# Side-chain changes in a nanobody against a VapC family toxin

The target is a type II toxin-antitoxin system VapC family toxin from Phyllobacteriaceae.

Target sequence: MKTLIDSNVIIDVINDTRHADAVIAMIRSESMADRSAVNPIVWSEVAPEFANGDDQQRFFSDLNLARVDLPFEAAREAGIAHFRYRQAGGTRTRTLPDFLIGAHAAVAGYAILTRDVAVYRHYFPGVELLVPGGEIR

Starting nanobody, numbered sequentially along the chain: QVQLVESGGGLVQVGGSLRLSCVVSGSSFRVDTPGWYRQAPGKRREMVADINFLGKTNYAGSVKGRFTISRDNAKKTSYLQMNNVKPEDTGVYYCRLDSKGEYWGQGTQVTVSS

In silico complex, binder last:
């Protein structure tokens, strides 16, 4: 079973936020078990953070993230979930990429590593969510 | 503006040790790849070592086992620990940063004397 790495945690690493160390540790733990993955949606969302494609490839390769394709079934489920969100009064704050990431995990049986769980819990409740460590529990 | 400032160069006797430092400003540093290059008189600038954001290191064969590169992300600093130095280690040592672009320091002289 793979874990899909969400854009917000990748950006935490790139921008060296207070979550960066926790995110790196979790990605490396998942990568040691050959579970860590990135999809085309996350790849697209973080592309502006890199000077070119070679730099982007090197960053993800250094983290040992497997590149996984987005299945057409996931694309369909994302479109349906996003439509329901819009029909329920949803606004631009939840865009289609969130639903594509959630639907991918739901269809493929993946977990998601993310800081923002709201869309996934509401629209993809069967998906296991991993949240970076941080606050004392 | 990304700036790199080397320090720690100087005279060192054969078999001795020296530590070079490179302080980076104008970058977050965290996901950048700092490294060290050197240039002896009349020779091309050559790679010595680099270290990626996960701590993976690469060394030139001529320095492997003698030199150690490290980084301190909080201080935005890379270090080159030079042990068991040889006359052929004499040259100008340049800090390099691979970031959203390639950046170089001004260089610091290391001279190995017998």
């Amino acid at each position: 079973m793979k874990t899909l790495i969400d854009s917000n945690v990748i950006i935490d690493v790139i921008n060296d936020t207070r979550h960066a160390d926790a995110v790196i540790a979790m990605i490396r733990s998942e990568s040691m078990a050959d579970r860590s993955a990135v999809n085309p949606i996350v790849w697209s969302e973080v592309a502006p953070e890199f000077a070119n494609g070679d730099d982007q490839q090197r960053f993800f390769s250094d983290l040992n993230l497997a590149r996984v394709d987005l299945p057409f079934e996931a694309a369909r489920e994302a479109g349906i979930a996003h439509f329901r969100y819009r029909q329920a009064g949803g606004t631009r704050t939840r865009t289609l990429p969130d639903f594509l990431i959630g639907a991918h995990a739901a269809v493929a049986g993946y977990a998601i590593l993310t800081r923002d769980v709201a869309v996934y819990r509401h629209y993809f409740p069967g998906v296991e969510l991993l949240v970076p460590g941080g606050e004392i529990r | 503006q990304v700036q790199l400032v080397e320090s720690g160069g100087g005279l060192v006797q054969v078999g001795g040790s020296l530590r070079l430092s490179c302080v980076v400003s104008g970058s977050s540093f965290r996901v950048d790849t700092p490294g060290w290059y050197r240039q002896a008189p009349g020779k091309r600038r050559e790679m010595v070592a680099d270290i990626n954001f996960l701590g993976k290191t690469n060394y030139a064969g001529s320095v492997k086992g003698r030199f150690t590169i490290s980084r301190d992300n909080a201080k935005k600093t890379s270090y080159l620990q030079m042990n068991n130095v040889k006359p052929e280690d004499t040259g100008v040592y340049y800090c390099r940063l691979d970031s959203k672009g390639e950046y170089w320091g001004q260089g610091t002289q290391v001279t190995v004397s017998s």

All structures and binding effects described here are computed predictions, not measurements.

## Leu54→Phe

Binder Leu54, in CDR2, lies against target Arg28, Asp62 and Leu63, with a backbone hydrogen bond to Arg28. Taken on its own, Leu54→Phe is predicted to disfavor binding strongly. No reliable pose emerges to explain the loss, and the starting design remains the current lead.

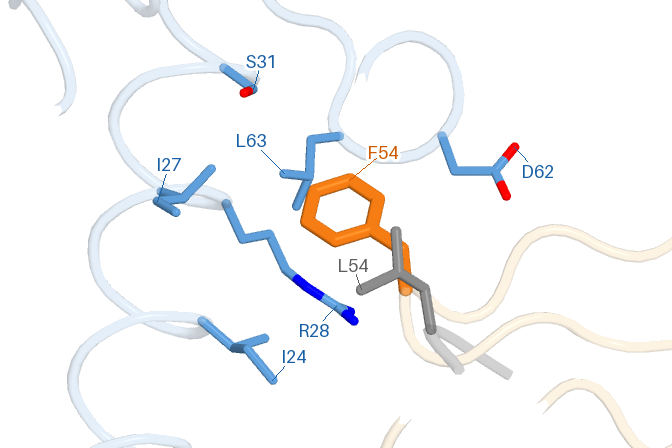
Leu54→Phe near target Arg28, Asp62 and Leu63, with the old side chain gray, the new one orange and target residues blue. Here and below, any dashes link polar atoms that lie close in one sampled model; only those that persist from model to model count as bonds in the text.

## Asp98→Gln

Binder Asp98, in CDR3, forms a salt bridge with target Arg58 but sits near the like-charged Asp55. The prediction flags Asp98→Gln as an affinity loss, and it is dropped. The pose is uncertain, though the longer side chain may fit this site poorly.

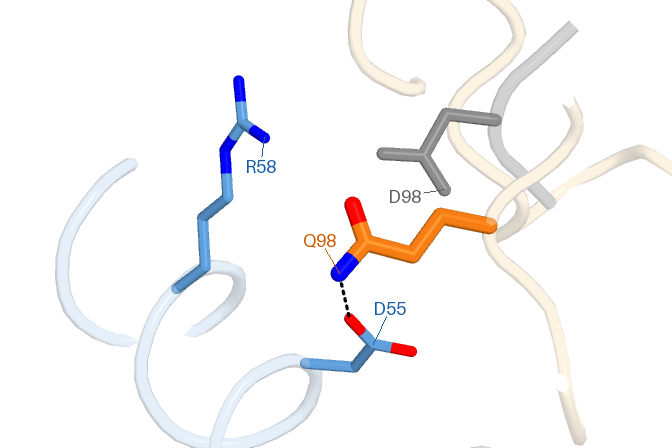
Asp98→Gln beside target Asp55 and Arg58.

## Arg30→Ile + Val31→Trp

In CDR1, Arg30 forms salt bridges with target Asp16 and Asp21, while binder Val31 nestles against target Val13, Ile14 and Phe59. With both changes, the binder is expected to bind far less readily, and neither is kept. No dependable pose results. Tryptophan may overfill the hydrophobic patch, but its effect is not isolated.

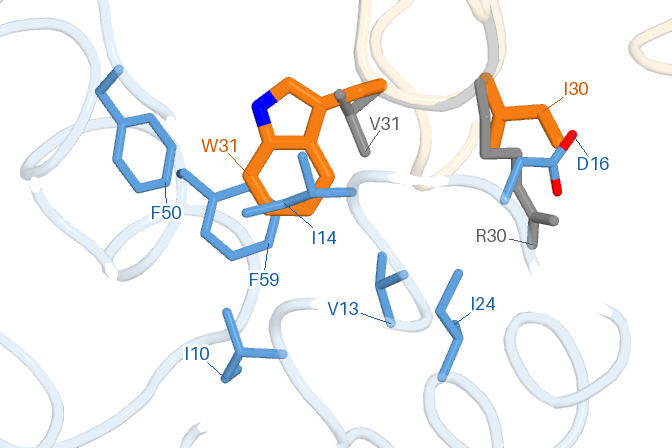
Arg30→Ile + Val31→Trp, overlaid on the earlier pose, near target Val13, Ile14, Asp16 and Phe59.

## Phe53→Arg + Asp98→Tyr

Binder Phe53, in CDR2, contacts target Phe59, Asp62 and Leu63, and binder Asp98 pairs with target Arg58. After these changes, predicted affinity is much lower, so the current lead stands. The pose is unresolved. A charge among hydrophobic residues, a bulky ring at position 98, or both could be responsible.

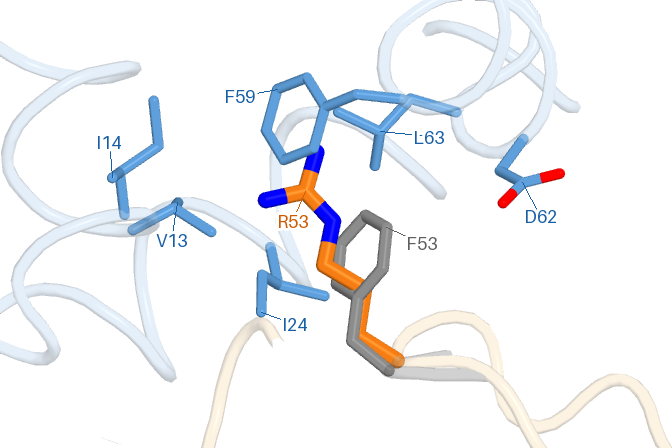
Phe53→Arg, overlaid on the earlier pose, near target Phe59, Asp62 and Leu63.

## Asp98→Asn

This change puts a neutral amide in place of the binder carboxylate near target Asp55 and Arg58. Asp98→Asn improves predicted binding, and the variant becomes the current lead.

Asn98 rests against target Arg58 and hydrogen-bonds to it. The pose shifts: binder Ser28 meets target Asp16, and binder Arg30 and Val31 reach target Ile24, while Val31 leaves target Ile14 and binder Phe53 leaves target Phe59. Asparagine probably relieves repulsion from Asp55 while keeping a polar link to Arg58. Glutamine also removes the charge, so length seems to matter too.

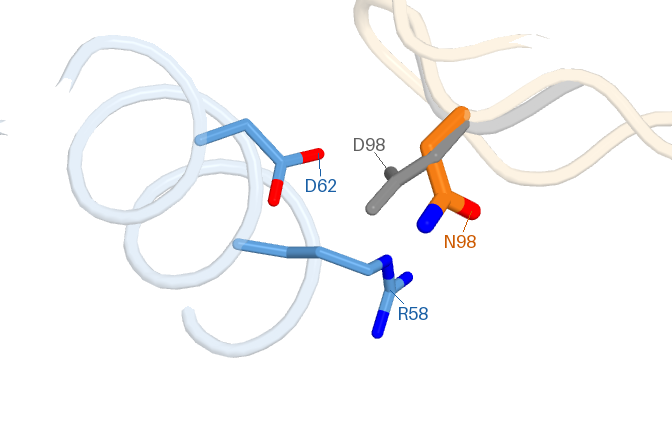
Asp98→Asn near target Arg58 and Asp62, with the old binder overlaid on the new pose.

## Asn98→Ala

Alanine removes the binder amide that hydrogen-bonds to target Arg58. By itself, Asn98→Ala appears to disfavor modelled binding heavily, and Asn98 stays. The variant has no reliable pose, but the result suggests that neutrality is insufficient without the packing or polarity of the amide.

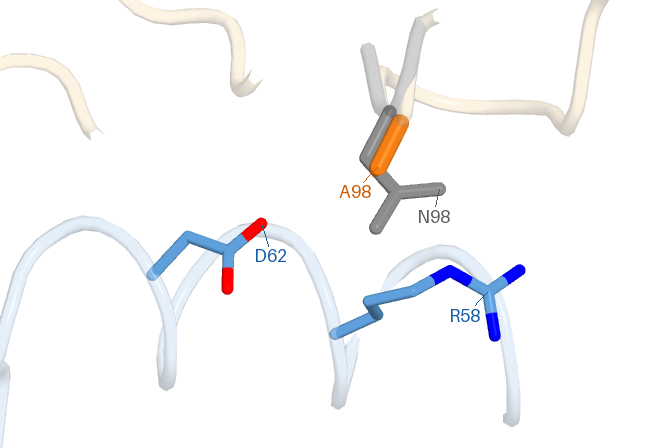
Asn98→Ala, overlaid on the earlier pose, near target Arg58 and Asp62.

## Arg30→Asn + Thr33→Gln

Binder Arg30 pairs with target Asp16 and Asp21 and touches Ile24, while Thr33, also in CDR1, hydrogen-bonds to target Asp62. The pair of changes is flagged for a large predicted affinity loss and is discarded. Without a trustworthy pose or separate changes, the cost cannot be assigned to either position.

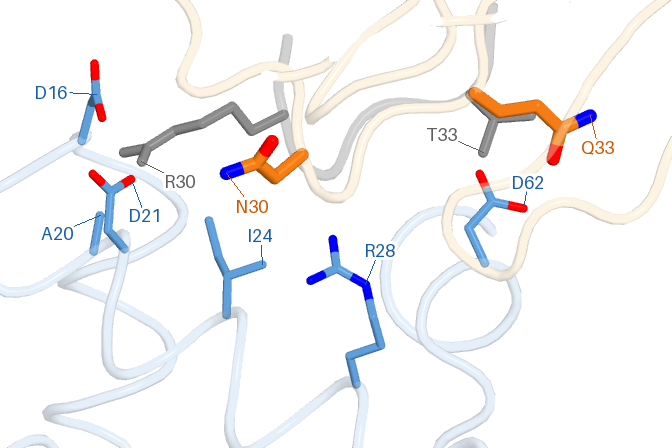
Arg30→Asn + Thr33→Gln with target Asp16, Asp21, Ile24 and Asp62.

## Leu54→Phe + Glu102→Tyr

Binder Leu54 now rests on target Arg28 and Ser31, and Glu102, in CDR3, only grazes target Asp55 and Arg58. With both replaced, the binder is predicted to bind more readily, making this variant the current lead.

Phe54 spreads across target Ser31, Met32, Leu63 and Asn64. Tyr102 lies against target Arg58 and hydrogen-bonds to it, and binder Ser99 and Gly101 add backbone hydrogen bonds to that arginine. Binder Thr33 loses its bond to target Asp62. Both rings plausibly add useful packing. Because Leu54→Phe alone fares badly in the starting design, either its effect depends on context or Tyr102 outweighs its cost.

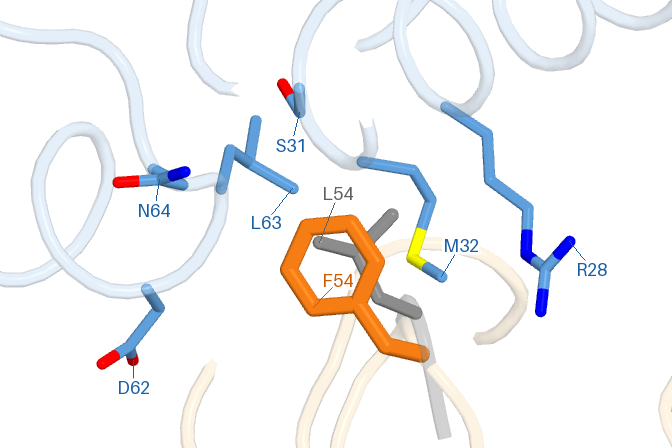
Leu54→Phe among target Ser31, Met32, Leu63 and Asn64.

## Arg30→Thr

In the current lead, Arg30 forms a salt bridge with target Asp21 and touches Ile24. After Arg30→Thr, computed affinity is higher, and the change is carried forward.

Thr30 keeps the Ile24 contact as the pose shifts. Binder Ser28 hydrogen-bonds to the backbone of target Val13, binder Asp32 meets target Phe59, and binder Thr33 regains target Asp62. The backbone bonds from Ser99 and Gly101 to target Arg58 disappear. A smaller residue may let CDR1 settle in a way that is worth more than the salt bridge.

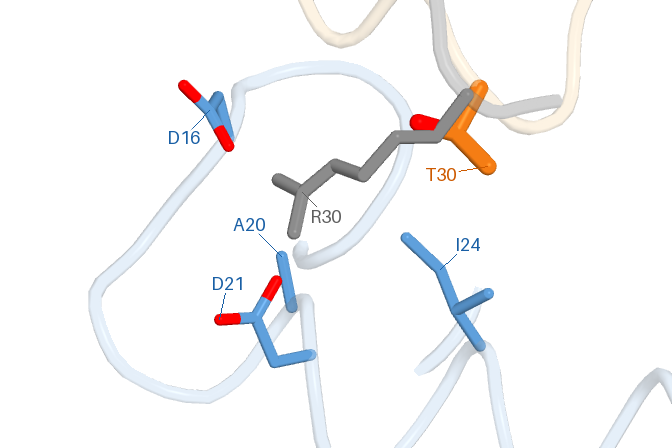
Arg30→Thr near target Asp16, Asp21 and Ile24.

## Thr30→Asn + Thr33→Gln

Binder Thr30 touches target Ile24, and binder Thr33 both contacts and hydrogen-bonds to target Asp62. Changing the two greatly weakens predicted binding, so both threonines stay. The pose is uncertain, and either change could account for the loss.

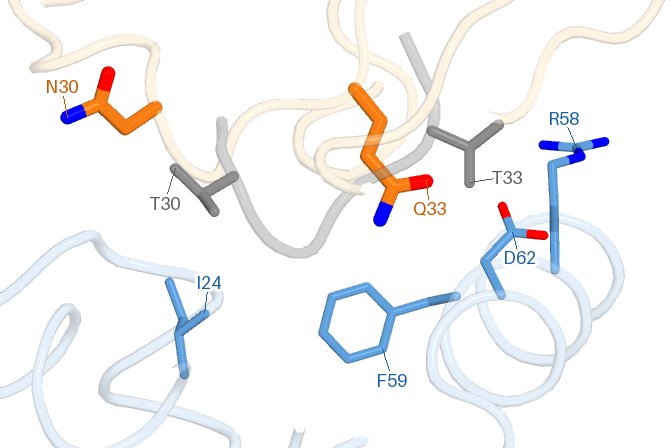
Thr30→Asn + Thr33→Gln with target Ile24, Phe59 and Asp62.

## Thr33→Gln

This variant changes only the binder threonine that bonds to target Asp62. In isolation, Thr33→Gln is predicted to disfavor binding strongly and is rejected. It yields no dependable pose and could explain the losses in both earlier pairs containing it. Since an earlier lead improves despite losing the Asp62 bond, poor fit of the longer side chain is a likelier cause than that bond alone.

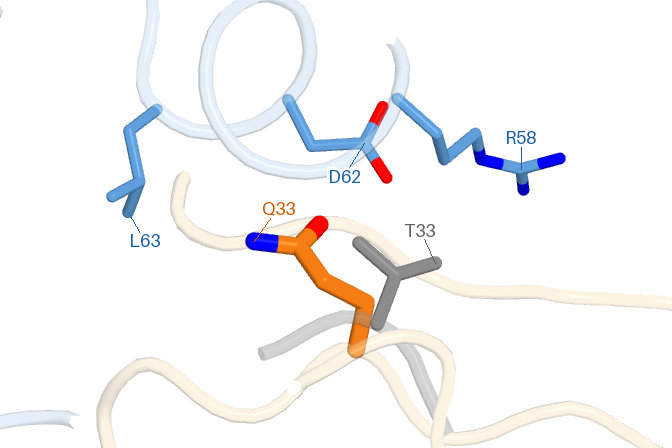
Thr33→Gln beside target Arg58, Asp62 and Leu63.

## Ser28→Asn + Thr33→Gln

Ser28, in CDR1, touches target Val13 and Asp16 and bonds to the Val13 backbone, while binder Thr33 engages target Asp62. The calculation flags a large affinity loss, leaving the current lead unchanged. The pose is unresolved, and Thr33→Gln is costly enough alone that little can be inferred about Asn28.

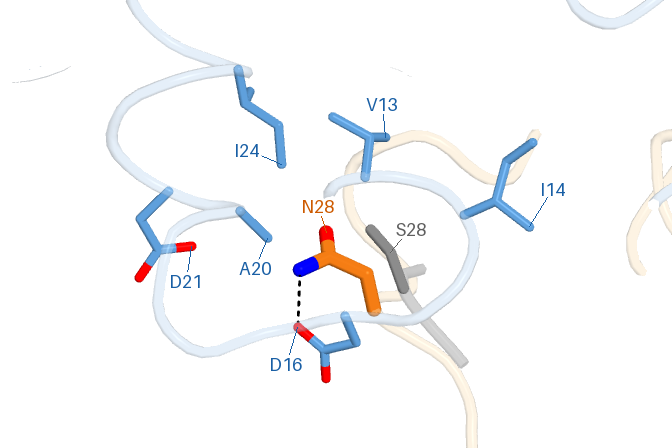
Ser28→Asn near target Val13, Ile14 and Asp16.

## Asn52→Lys

Binder Asn52, in CDR2, sits against target Asp62. With lysine there, the binder is expected to bind much less readily, and asparagine is retained. No reliable pose is found. Lysine could in principle pair with the aspartate, but it may be too long for the available space.

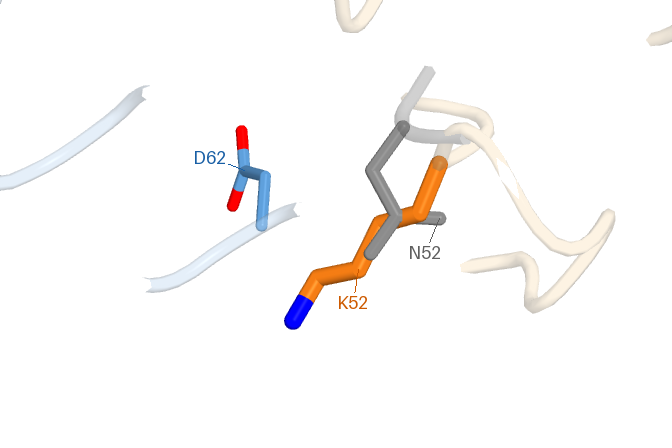
Binder Asn52→Lys beside target Asp62.

## Arg96→Ala + Asn98→Leu

In CDR3, Arg96 forms a salt bridge with target Asp55, and Asn98 now lies against target Arg58 and Phe59. After both changes, modelled affinity is far lower, and the variant is set aside.

Ala96 makes no stable target contact, while Leu98 touches target Asp55, Arg58 and Phe59. Binder Phe53 loses target Ile24, and binder Lys100 loses its backbone bond to target Glu49. The missing salt bridge and a nonpolar group beside charged residues are both plausible costs.

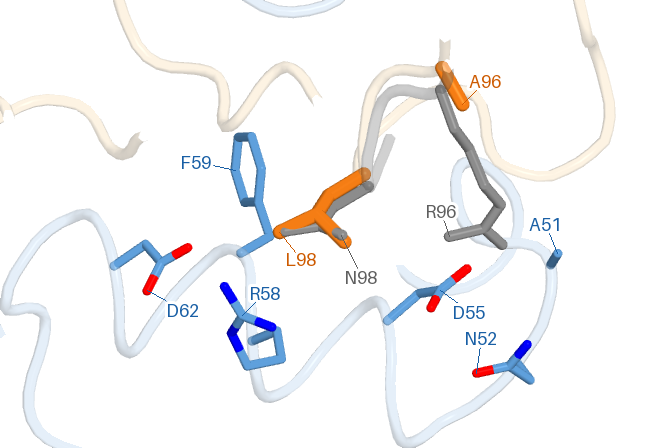
Arg96→Ala + Asn98→Leu with target Asp55, Arg58 and Phe59.

## Thr30→Lys + Asp32→Glu

In CDR1, Thr30 contacts target Ile24 and Asp32 contacts target Phe59. Replacing both sharply weakens predicted binding, and the current lead is kept.

Lys30 retains Ile24 and forms salt bridges with target Asp16 and Asp21, but Glu32 has no consistent partner. Binder Asn98, Ser99 and Lys100 lose contacts with target Phe59, Ile14 and the Glu49 backbone, respectively. The new charge pairs apparently do not compensate for looser contact elsewhere.

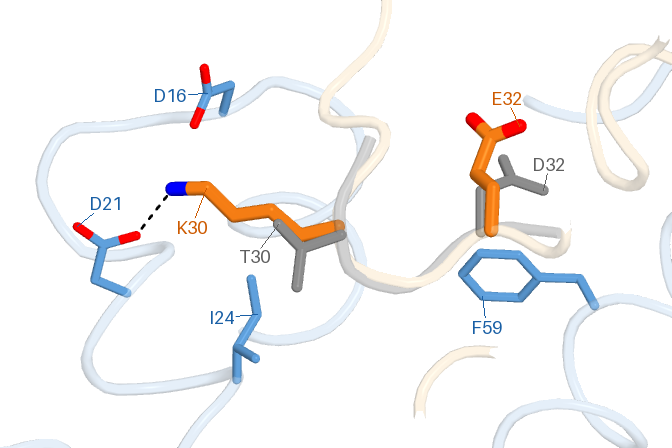
Thr30→Lys + Asp32→Glu with target Asp16, Asp21, Ile24 and Phe59.

## Ser28→Gly + Thr30→Asn

Binder Ser28 bonds to the backbone of target Val13 and touches Asp16, while binder Thr30 leans on target Ile24. Taken together, the changes are predicted to favor binding, and the variant becomes the current lead.

Gly28 makes a backbone-to-backbone hydrogen bond with target Ile14, and Asn30 only brushes Ile24. Target Arg58 loses a salt bridge with binder Asp50 and now lies near the like-charged binder Arg96. Glycine may permit a closer backbone approach, although neither change is tested alone. Asn30 is evidently tolerated here, which further implicates Thr33→Gln in the earlier pairs.

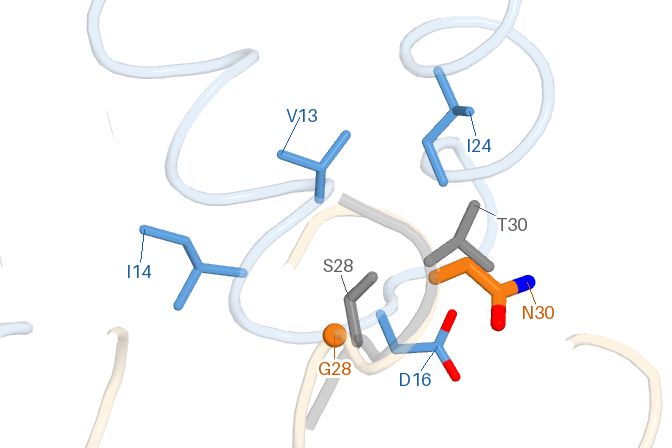
Ser28→Gly + Thr30→Asn near target Val13, Ile14, Asp16 and Ile24.

## Gly28→Asn + Ser99→Tyr

Binder Gly28 bonds to the backbone of target Ile14, and Ser99, in CDR3, fits against target Ile14, Phe50 and Phe59. These changes are flagged for a large predicted affinity loss and are not adopted. The pose is uncertain. Tyrosine may crowd the hydrophobic patch, or asparagine may disturb the CDR1 backbone.

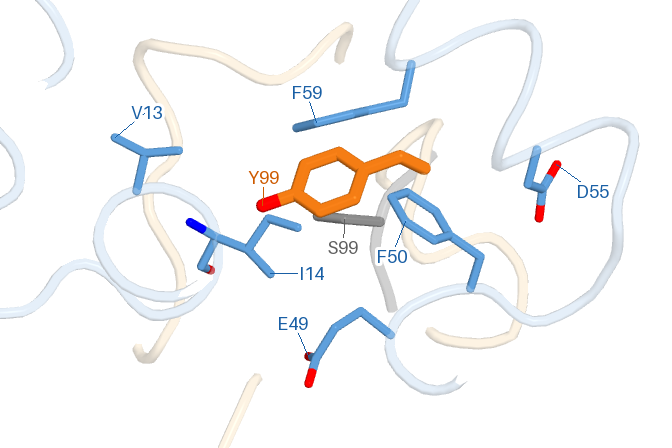
Ser99→Tyr, overlaid on the earlier pose, near target Ile14, Phe50 and Phe59.

## Ser28→Gly + Arg30→Asn + Leu54→Phe + Asp98→Asn + Glu102→Tyr

The best design overall carries these five changes. It is predicted to bind far better than the starting nanobody, and its interface is modelled with confidence.

Final sequence: QVQLVESGGGLVQVGGSLRLSCVVSGSGFNVDTPGWYRQAPGKRREMVADINFFGKTNYAGSVKGRFTISRDNAKKTSYLQMNNVKPEDTGVYYCRLNSKGYYWGQGTQVTVSS

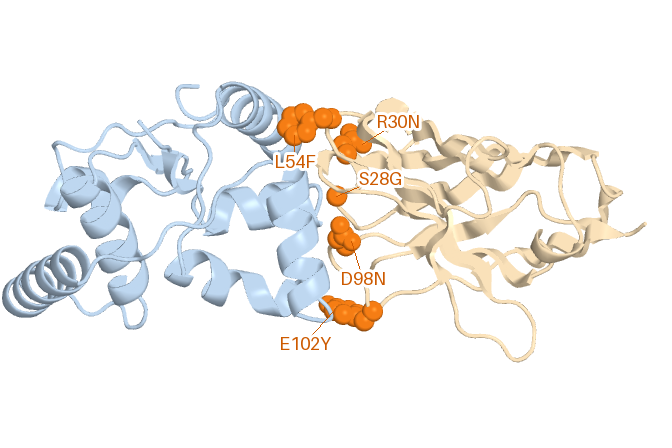
The whole final complex, with the target pale blue, the binder pale orange and side chains that differ from the start as orange spheres.

## What this target wants from a binder

The predictions favor close coverage of the hydrophobic target surface around Val13, Ile14, Ile24, Phe50, Phe59 and Leu63, supplied by compact binder Val31 and Ser99 and aromatic Phe53. Two further binder rings are favored as a pair: Phe54 on target Met32, Leu63 and Asn64, and Tyr102, which ends up on target Phe50 and Ala51.

Short polar side chains are preferred at binder Thr33 and Asn52, against target Asp62, and at position 98, where neutral asparagine fares best and finishes against target Phe59 along with binder Asp32. Glycine at binder position 28 is favored alongside a small neutral residue at 30. Binder Arg96, Lys100 and framework Lys76 form salt bridges with target Asp55, Glu49 and Asp16, respectively, though none is tested alone.

The predictions argue against glutamine at binder position 33, lysine at 52, and alanine or glutamine at 98. Large rings at 31, 98 or 99, arginine at 53 and removal of Arg96 are also suspect, but occur only in combined changes. Salt bridges from position 30 appear dispensable, and not worth pursuing at the expense of close packing.